A binder for this site has to grip a mixed surface: an exposed loop, with backbone groups and an acidic side chain to satisfy, beside helices bearing greasy patches. The target is an archaeal dinitrogenase iron-molybdenum cofactor biosynthesis domain-containing protein, and the binder is a nanobody. All structures and outcomes here are computed, and none has been tested by experiment.

Target: MRVKIAIPVKDNEGLESVISDVFSRAKYFFIGELEKERLVESSIIENEYTSLEYGAGPLVIKMLKDKGVKVVATREIGMGASSLLKSYGIKRIQASEGTTVKELIKLIQREL

Starting nanobody: EVQLVESGGGLVQAGGSLRLSCVASGITLANGYVAWYRQPPGNERDWVATIYRDQIVYADSVKGRFTVSRDNAKNTLYLQMNSLEPEDTATYYCWDNKGRIWGQGTLVTVSS

The two are predicted to dock like this:
Amino acid sequence: MRVKIAIPVKDNEGLESVISDVFSRAKYFFIGELEKERLVESSIIENEYTSLEYGAGPLVIKMLKDKGVKVVATREIGMGASSLLKSYGIKRIQASEGTTVKELIKLIQREL
Amino acid sequence: EVQLVESGGGLVQAGGSLRLSCVASGITLANGYVAWYRQPPGNERDWVATIYRDQIVYADSVKGRFTVSRDNAKNTLYLQMNSLEPEDTATYYCWDNKGRIWGQGTLVTVSS
């Protein structure tokens, strides 16, 4: 069984990318597929909505849902975005400042 | 002068329907980010729905009952509201991200 995950990141540095301070206006998203205990596919995509000063959350979350994402790791998230994630069946995992994608994948695997 | 003008609000019984309009002048709504928000009496403004290019996203509370559309020839955003409930009572506002502008709002009252 594969689980698709998303992590908002500051940089395009693969597994060494650091979680973004923000969710909806993050510059990049790390997209990965987890199968049991390993990462089987990954990519980093640019967030096309980062320039929106208002309302990026719903668009980002719809994009992630359409990509089949089931788990996100975030630092902070607004209540509206949290409600949409829940309604789309996307699990949210709280992350700390400065955490790398590599570290977050381990955290997500523990929560699966 | 950039202006958004909402209309179509009024008093309606529960289960009824209303169609709201938001006419823009001084700015073009086509392909841009335009949204409906609502402010219930004594509460903060809540997001209702967004249209951005070909993407439409709804708040969970209105999904299946409300439909957003845009008429580019008339430079107008619409909100079709069906199966109205008393909790839909609010002043409805449109928002245009390009102009960073709100309309003055149109009051919708749903009686039981």

Numbering runs sequentially along each chain, with no antibody scheme. The site comprises the target's Tyr49 to Gly55 loop and helical residues including Ala56, Pro58, Leu59, Lys62 and Leu84. Every mutation is in the nanobody, and each trial modifies the parent sequence, the best design so far.

## Trial 1: Y33L

Problem: What happens when Y33L puts a smaller, aliphatic side chain in CDR1?

Solution: The variant scores far above the start and becomes the parent sequence. Tyr33 touched target Gly55 and Leu59 and hydrogen-bonded to the Gly55 backbone, whereas Leu33 nestles against Ala56 and Leu59. Nanobody Trp47 now reaches target Gly80, Asn97 bonds to the target Tyr54 backbone, and Gln55 switches its hydrogen bond from target Lys62 to Tyr49. Leucine may let the whole surface seat better.

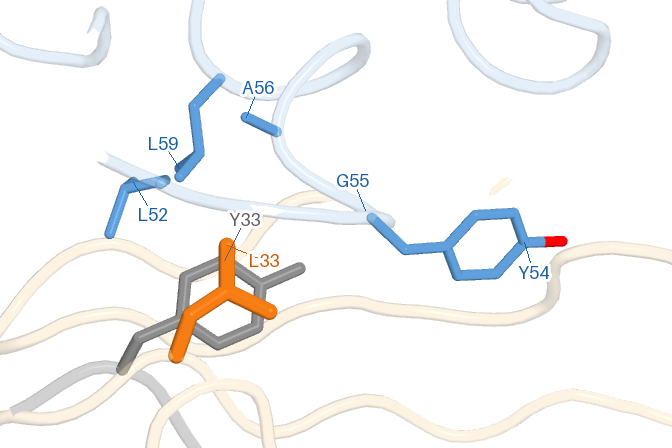
Y33L by target Gly55, Ala56 and Leu59, with the old side chain gray, the new one orange and the target blue. Here and below, any dashes link polar atoms that lie close in one sampled model; the text counts only contacts that most of the models share.

## Trial 2: R53K + Q55G + R100K

Problem: How does R53K + Q55G + R100K fare, with two arginines swapped and a CDR2 side chain removed?

Solution: It scores below the parent sequence. Position 53 has no steady contact either way, and Lys100 keeps arginine's salt bridge to target Glu53. Gly55 gives up glutamine's bond to target Tyr49 and its contact with Leu59, making it the likeliest cause.

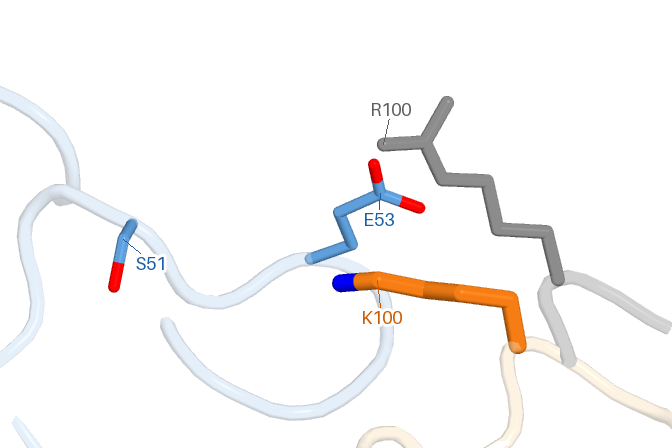
R100K beside target Ser51 and Glu53.

## Trial 3: Y52S + W95Y

Problem: Can CDR2 and CDR3 manage with the smaller side chains of Y52S + W95Y?

Solution: The pair lands far below the parent sequence, with no reliable predicted complex. Nanobody Tyr52 lay against target Tyr49, Leu52 and Leu59, while Trp95 both touched target Tyr54 and bonded to its backbone. Either loss could matter.

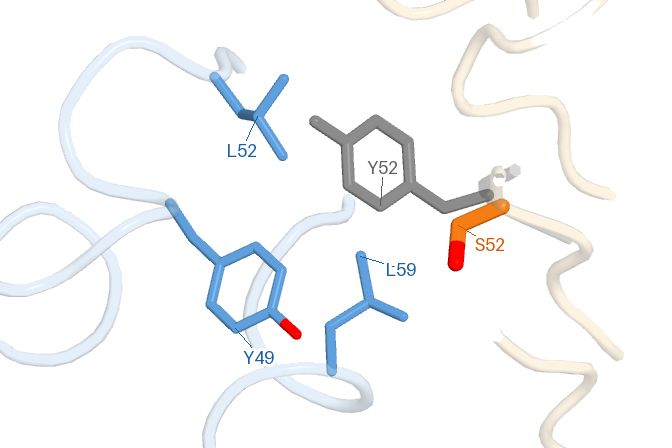
Y52S, overlaid on the parent's pose, near target Tyr49, Leu52 and Leu59.

## Trial 4: R100W

Problem: What does R100W do by trading a CDR3 charge for a large ring?

Solution: It scores far below the parent sequence, and the docking becomes uncertain. Arg100 formed a salt bridge with target Glu53. Tryptophan cannot, and its rigid bulk probably suits that acidic spot poorly.

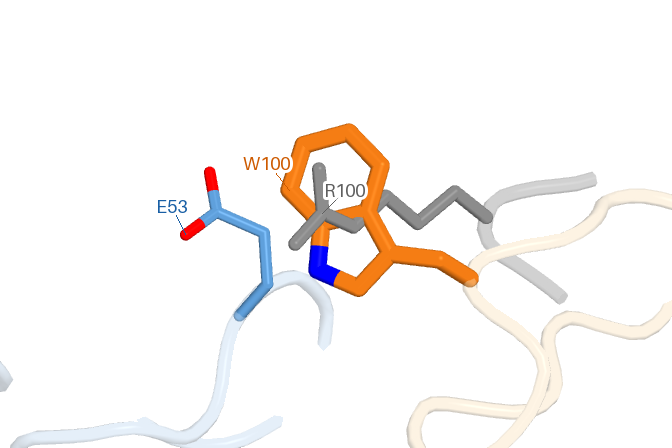
R100W next to target Glu53.

## Trial 5: T28S + L33Q + R100K

Problem: Does T28S + L33Q + R100K, with its more polar CDR1, help?

Solution: This variant falls far below the parent sequence and finds no convincing pose. Thr28 had no steady contact, and lysine preserves the charge at 100. Suspicion rests on Gln33, which puts an amide where leucine met the target's nonpolar Ala56 and Leu59.

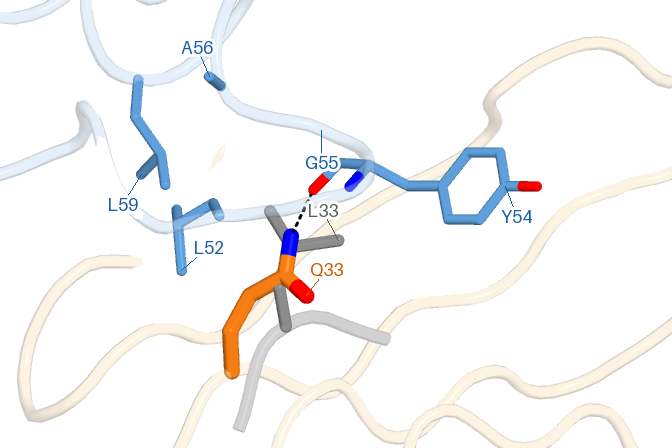
L33Q near target Ala56 and Leu59.

## Trial 6: D54S + N97D + R100K

Problem: What follows when D54S + N97D + R100K rearranges the charges in CDR2 and CDR3?

Solution: The combination scores above the parent sequence and replaces it. Position 54 stays out of steady contact. Asp97 trades asparagine's bond to the target Tyr54 backbone for one to the Glu53 backbone and touches Leu52, despite sitting near Glu53's like charge. Lys100 loses the salt bridge but still touches target Glu53 and bonds to the Ser51 backbone. Framework Tyr37 gains a bond to the target Gly55 backbone. These backbone bonds may explain the gain, though no single mutation can be credited.

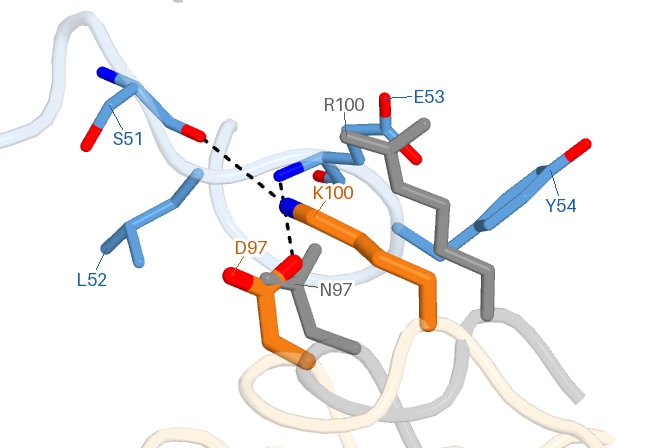
N97D + R100K along target Ser51, Leu52, Glu53 and Tyr54.

## Trial 7: Y52N

Problem: Can a small amide stand in for the CDR2 ring in Y52N?

Solution: The mutation scores far below the parent sequence and leaves no dependable pose. Asparagine is probably too short and polar to cover target Tyr49, Leu52 and Leu59 as tyrosine did.

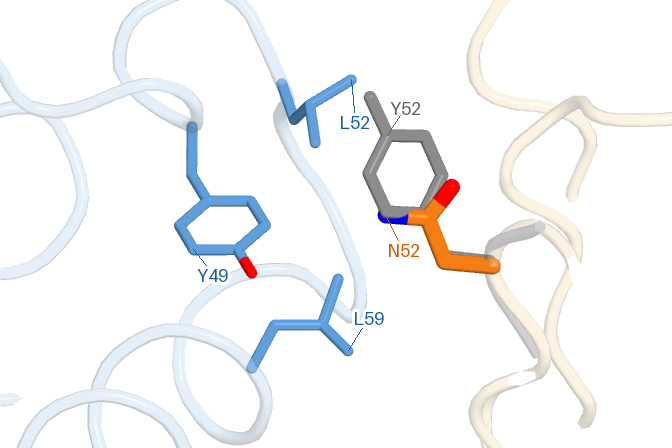
Y52N, overlaid on the parent's pose, facing target Tyr49, Leu52 and Leu59.

## Trial 8: Y52R + Q55T

Problem: What about Y52R + Q55T, which brings a long, charged side chain to CDR2?

Solution: It ends up far below the parent sequence. Arg52 makes a salt bridge to target Glu48 and keeps Tyr49 and Leu59, but loses Leu52. Thr55 touches target Leu59 as glutamine did. Nanobody Leu33 slips off target Ala56, and Tyr37 and Thr50 stop packing on target Gly55, so the new ion pair apparently cannot repay the looser fit.

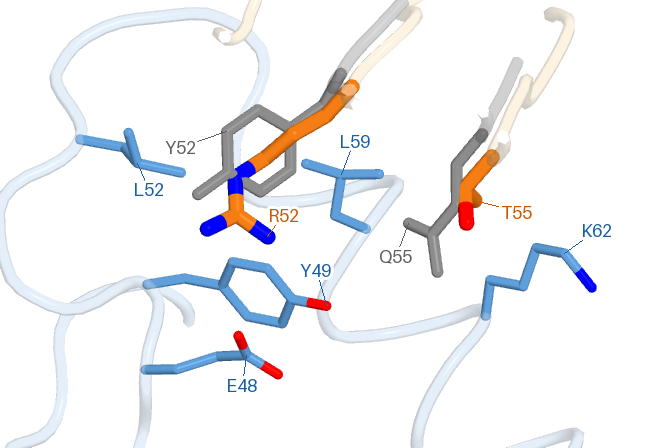
Y52R + Q55T among target Glu48, Tyr49, Leu52 and Leu59.

## Trial 9: N31S + L33F + D97S

Problem: How does N31S + L33F + D97S do, with a ring in CDR1 and two new serines?

Solution: The trio scores far below the parent sequence. Position 31 has no steady contact before or after. Phe33 touches more of the target than leucine did, adding Glu53, Gly55 and Leu59, but Ser97 loses aspartate's backbone bond and only grazes target Glu53. Nanobody Tyr37 lets go of target Tyr54 and Gly55, perhaps because the ring displaces the loop.

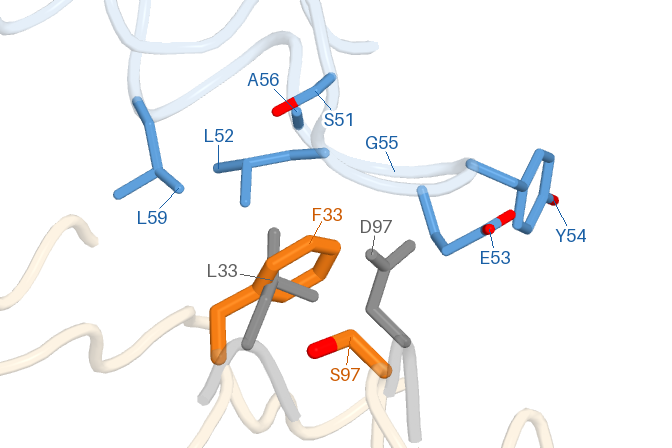
L33F + D97S beside target Leu52, Glu53, Gly55, Ala56 and Leu59.

## Trial 10: Y52H

Problem: Is the smaller aromatic ring of Y52H enough?

Solution: Histidine scores far below the parent sequence, with no trustworthy docking. Its compact, polar ring seems a poor substitute for tyrosine against target Tyr49, Leu52 and Leu59.

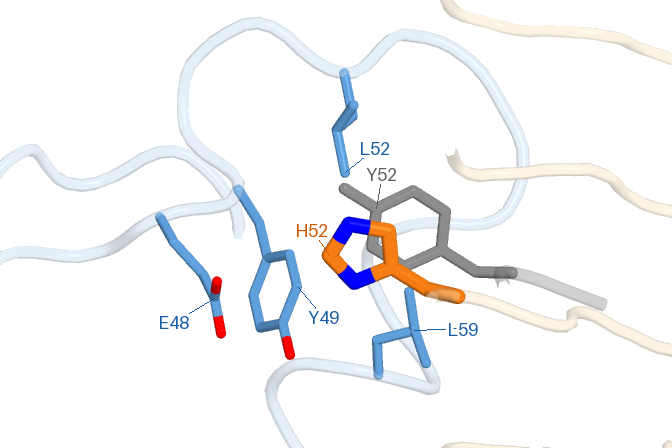
Y52H near target Glu48, Tyr49, Leu52 and Leu59.

## Trial 11: L33F + Y52F + V57I

Problem: What does the all-hydrophobic set L33F + Y52F + V57I achieve?

Solution: It drops far below the parent sequence, and no clear pose emerges. The old side chains covered target Ala56 (from position 33), the Tyr49 patch (from 52) and Pro58 (from 57). Phe33 has already featured in a poor variant, so this does not establish that Tyr52 needs its hydroxyl.

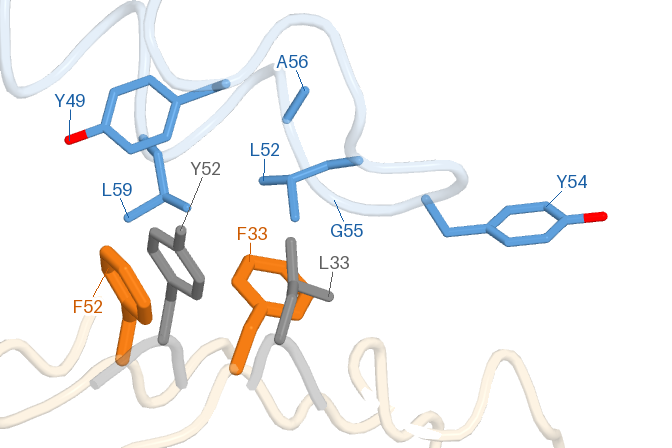
L33F + Y52F near target Tyr49, Leu52, Ala56 and Leu59.

## Trial 12: R53K

Problem: Does R53K matter on its own?

Solution: It scores about level with the parent sequence, which stays. In this parent, CDR2's Arg53 forms a salt bridge with target Glu48, while Lys53 makes no steady contact. That ion pair seems to add little.

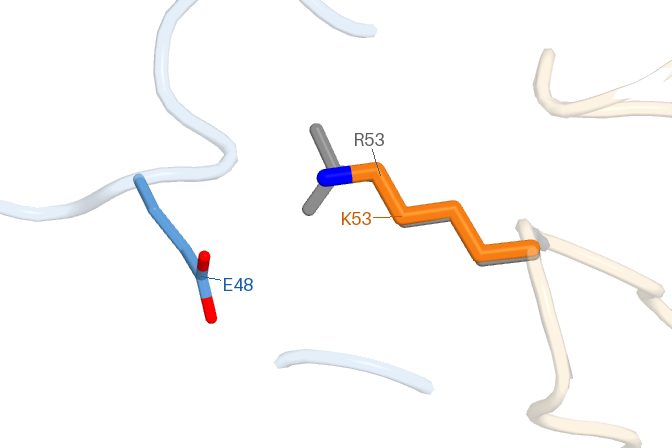
R53K near target Glu48.

## Trial 13: Y52E + D97S

Problem: What if Y52E + D97S adds an acid to CDR2 and takes one from CDR3?

Solution: The result sits far below the parent sequence, without a credible pose. Glu52 puts a charge where tyrosine covered the target's greasy patch, and Ser97 replaces the aspartate that bonded to the target Glu53 backbone. Both may contribute.

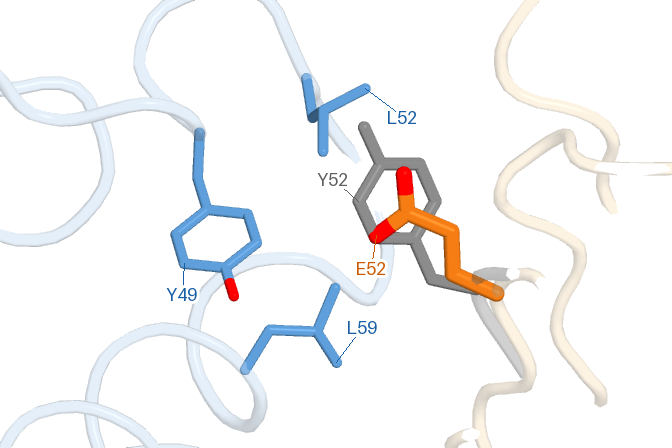
Y52E, overlaid on the parent's pose, by target Tyr49, Leu52 and Leu59.

## Trial 14: L33M

Problem: Will another aliphatic side chain serve in CDR1, as in L33M?

Solution: Methionine scores far below the parent sequence. It keeps target Leu52 but loses Ala56. Nanobody Tyr37 stops packing on target Tyr54 and Gly55, and Thr50 loses its bond to the Gly55 backbone. Leucine's branched shape appears to matter beyond its greasiness.

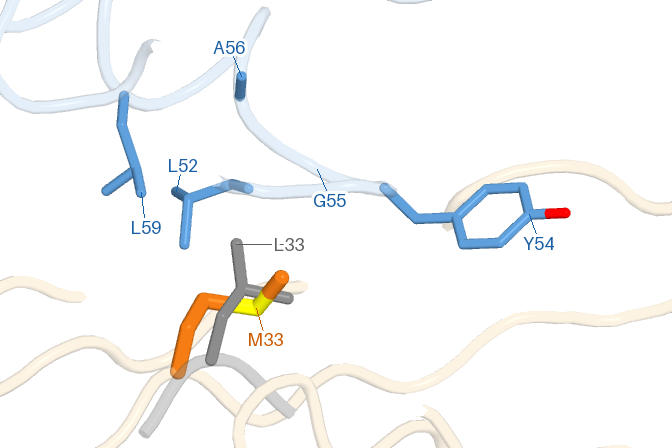
L33M beside target Leu52, Tyr54, Gly55 and Ala56.

## Trial 15: V34N + Q55I

Problem: How does V34N + Q55I fare, making CDR1 more polar and CDR2 less so?

Solution: It scores above the parent sequence and is carried forward. Position 34 has no steady target contact with either residue. Gln55 touched only target Leu59, while Ile55 also reaches Lys62, probably along its hydrocarbon stem. That plausibly explains the gain, although an indirect effect of Asn34 remains possible.

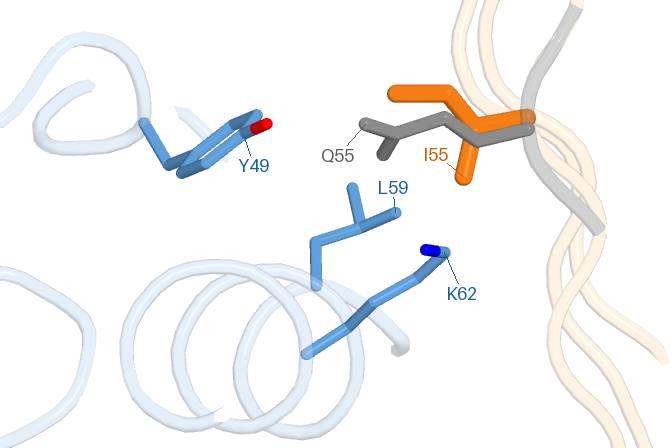
Q55I near target Tyr49, Leu59 and Lys62.

## Trial 16: L33M + K100D

Problem: What comes of L33M + K100D, which pairs methionine with a charge reversal in CDR3?

Solution: The variant scores far below the parent sequence, and its pose is unresolved. Met33 already did badly alone. Asp100 may add to the trouble, bringing a negative charge where lysine touched target Glu53 and bonded to the Ser51 backbone.

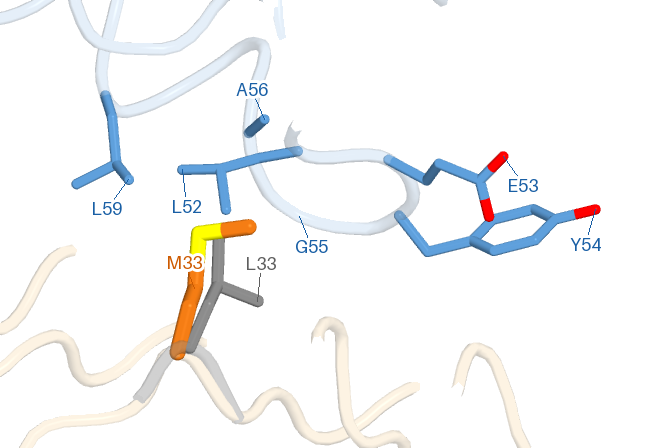
L33M, overlaid on the parent's pose, near target Leu52 and Ala56.

## Trial 17: V57L + Y58V

Problem: Does shifting bulk along CDR2 with V57L + Y58V make a difference?

Solution: The pair roughly ties with the parent sequence, which is retained. Leu57 keeps valine's contact with target Pro58 and adds Leu59 and Lys62, while position 58 merely brushes target Leu84 either way. The extra contacts bring no clear net gain.

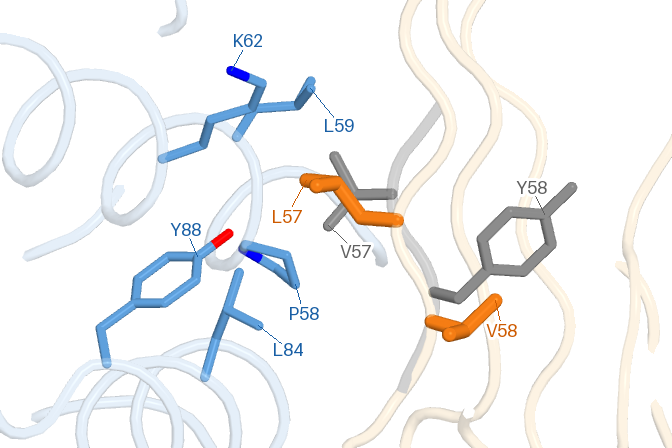
V57L + Y58V beside target Pro58, Leu59, Lys62 and Leu84.

## Trial 18: I55E + W95F

Problem: What is the effect of I55E + W95F, an acid in CDR2 and a smaller ring in CDR3?

Solution: It comes in below the parent sequence. Glu55 bonds to target Tyr49 and keeps Leu59, but loses Lys62 despite their opposite charges. Phe95 still touches target Tyr54 but lacks the ring NH to bond to its backbone. Nanobody Tyr37 and Thr50 also lose their bonds to target Gly55, suggesting a weaker hold on the loop.

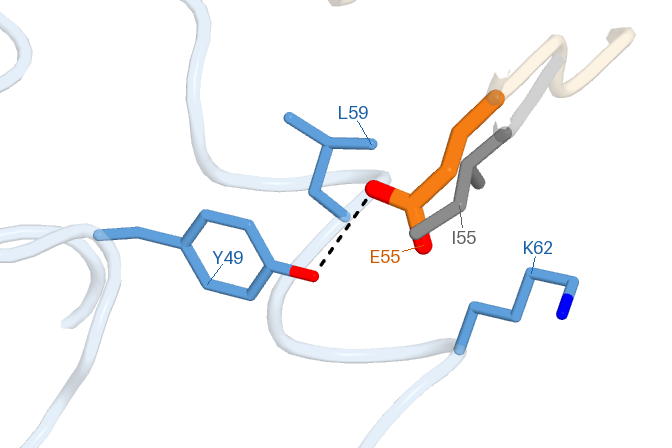
I55E near target Tyr49, Leu59 and Lys62.

## Trial 19: L33Q + A35M

Problem: How does CDR1 respond to the longer side chains of L33Q + A35M?

Solution: This design scores far below the parent sequence. Gln33 bonds to the target Tyr54 backbone but loses Ala56. Met35 presses on target Tyr54 and Gly55, which alanine only skimmed, and may crowd out nanobody Tyr37, which loses its Tyr54 contact and Gly55 bond. Trp47 also parts from target Leu84.

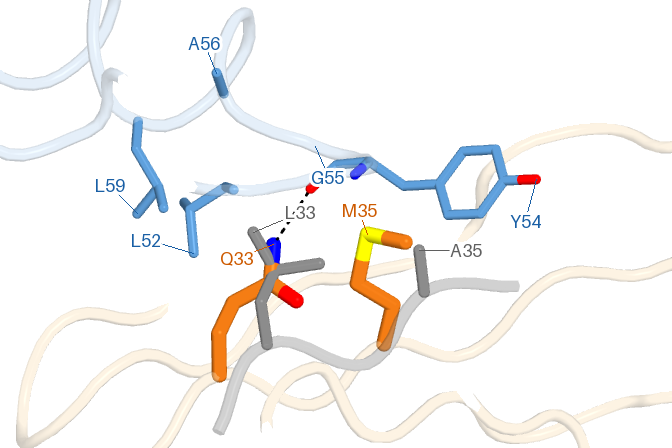
L33Q + A35M by target Leu52, Tyr54, Gly55 and Ala56.

## What this target wants

The best design comes from trial 15 and carries Y33L + V34N + D54S + Q55I + N97D + R100K. It scores far above the start, with a confidently predicted interface.

Final nanobody: EVQLVESGGGLVQAGGSLRLSCVASGITLANGLNAWYRQPPGNERDWVATIYRSIIVYADSVKGRFTVSRDNAKNTLYLQMNSLEPEDTATYYCWDDKGKIWGQGTLVTVSS

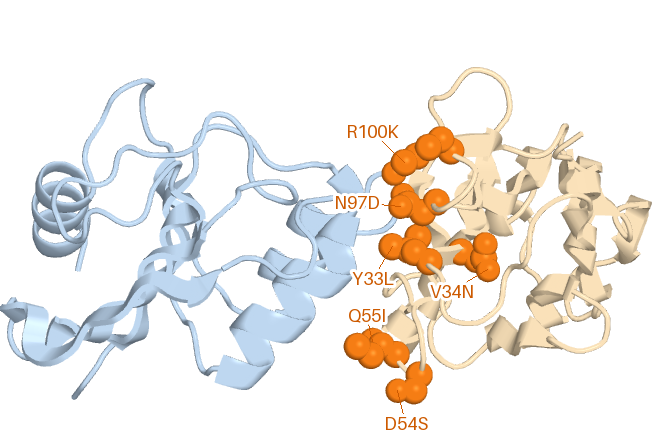
The final complex, target pale blue and nanobody pale orange, with side chains that differ from the start as orange spheres.

The predictions favor snug hydrophobic packing combined with hydrogen bonds to the target loop's backbone. On the nanobody, they prefer leucine at 33, against target Leu52 and Ala56, and tyrosine at 52, over target Tyr49, Leu52 and Leu59. Ile55 and Val57 extend this nonpolar surface along the helix, and framework Trp47 covers target Pro58, Gly80 and Leu84.

In the modelled complex, nanobody Tyr37 and Thr50 bond to the backbone of target Gly55, Trp95 to that of Tyr54, Asp97 to that of Glu53 and Lys100 to that of Ser51. Nanobody Tyr37, Trp95 and Trp102 also surround target Tyr54. A positive side chain at 100 appears to suit its place beside target Glu53.

The predictions argue against aromatic, polar or unbranched replacements at 33, small or charged residues at 52, and tryptophan at 100. They give little reward for salt bridges to target Glu48, or for extra contacts that cost the nanobody its hold on target Tyr54 and Gly55.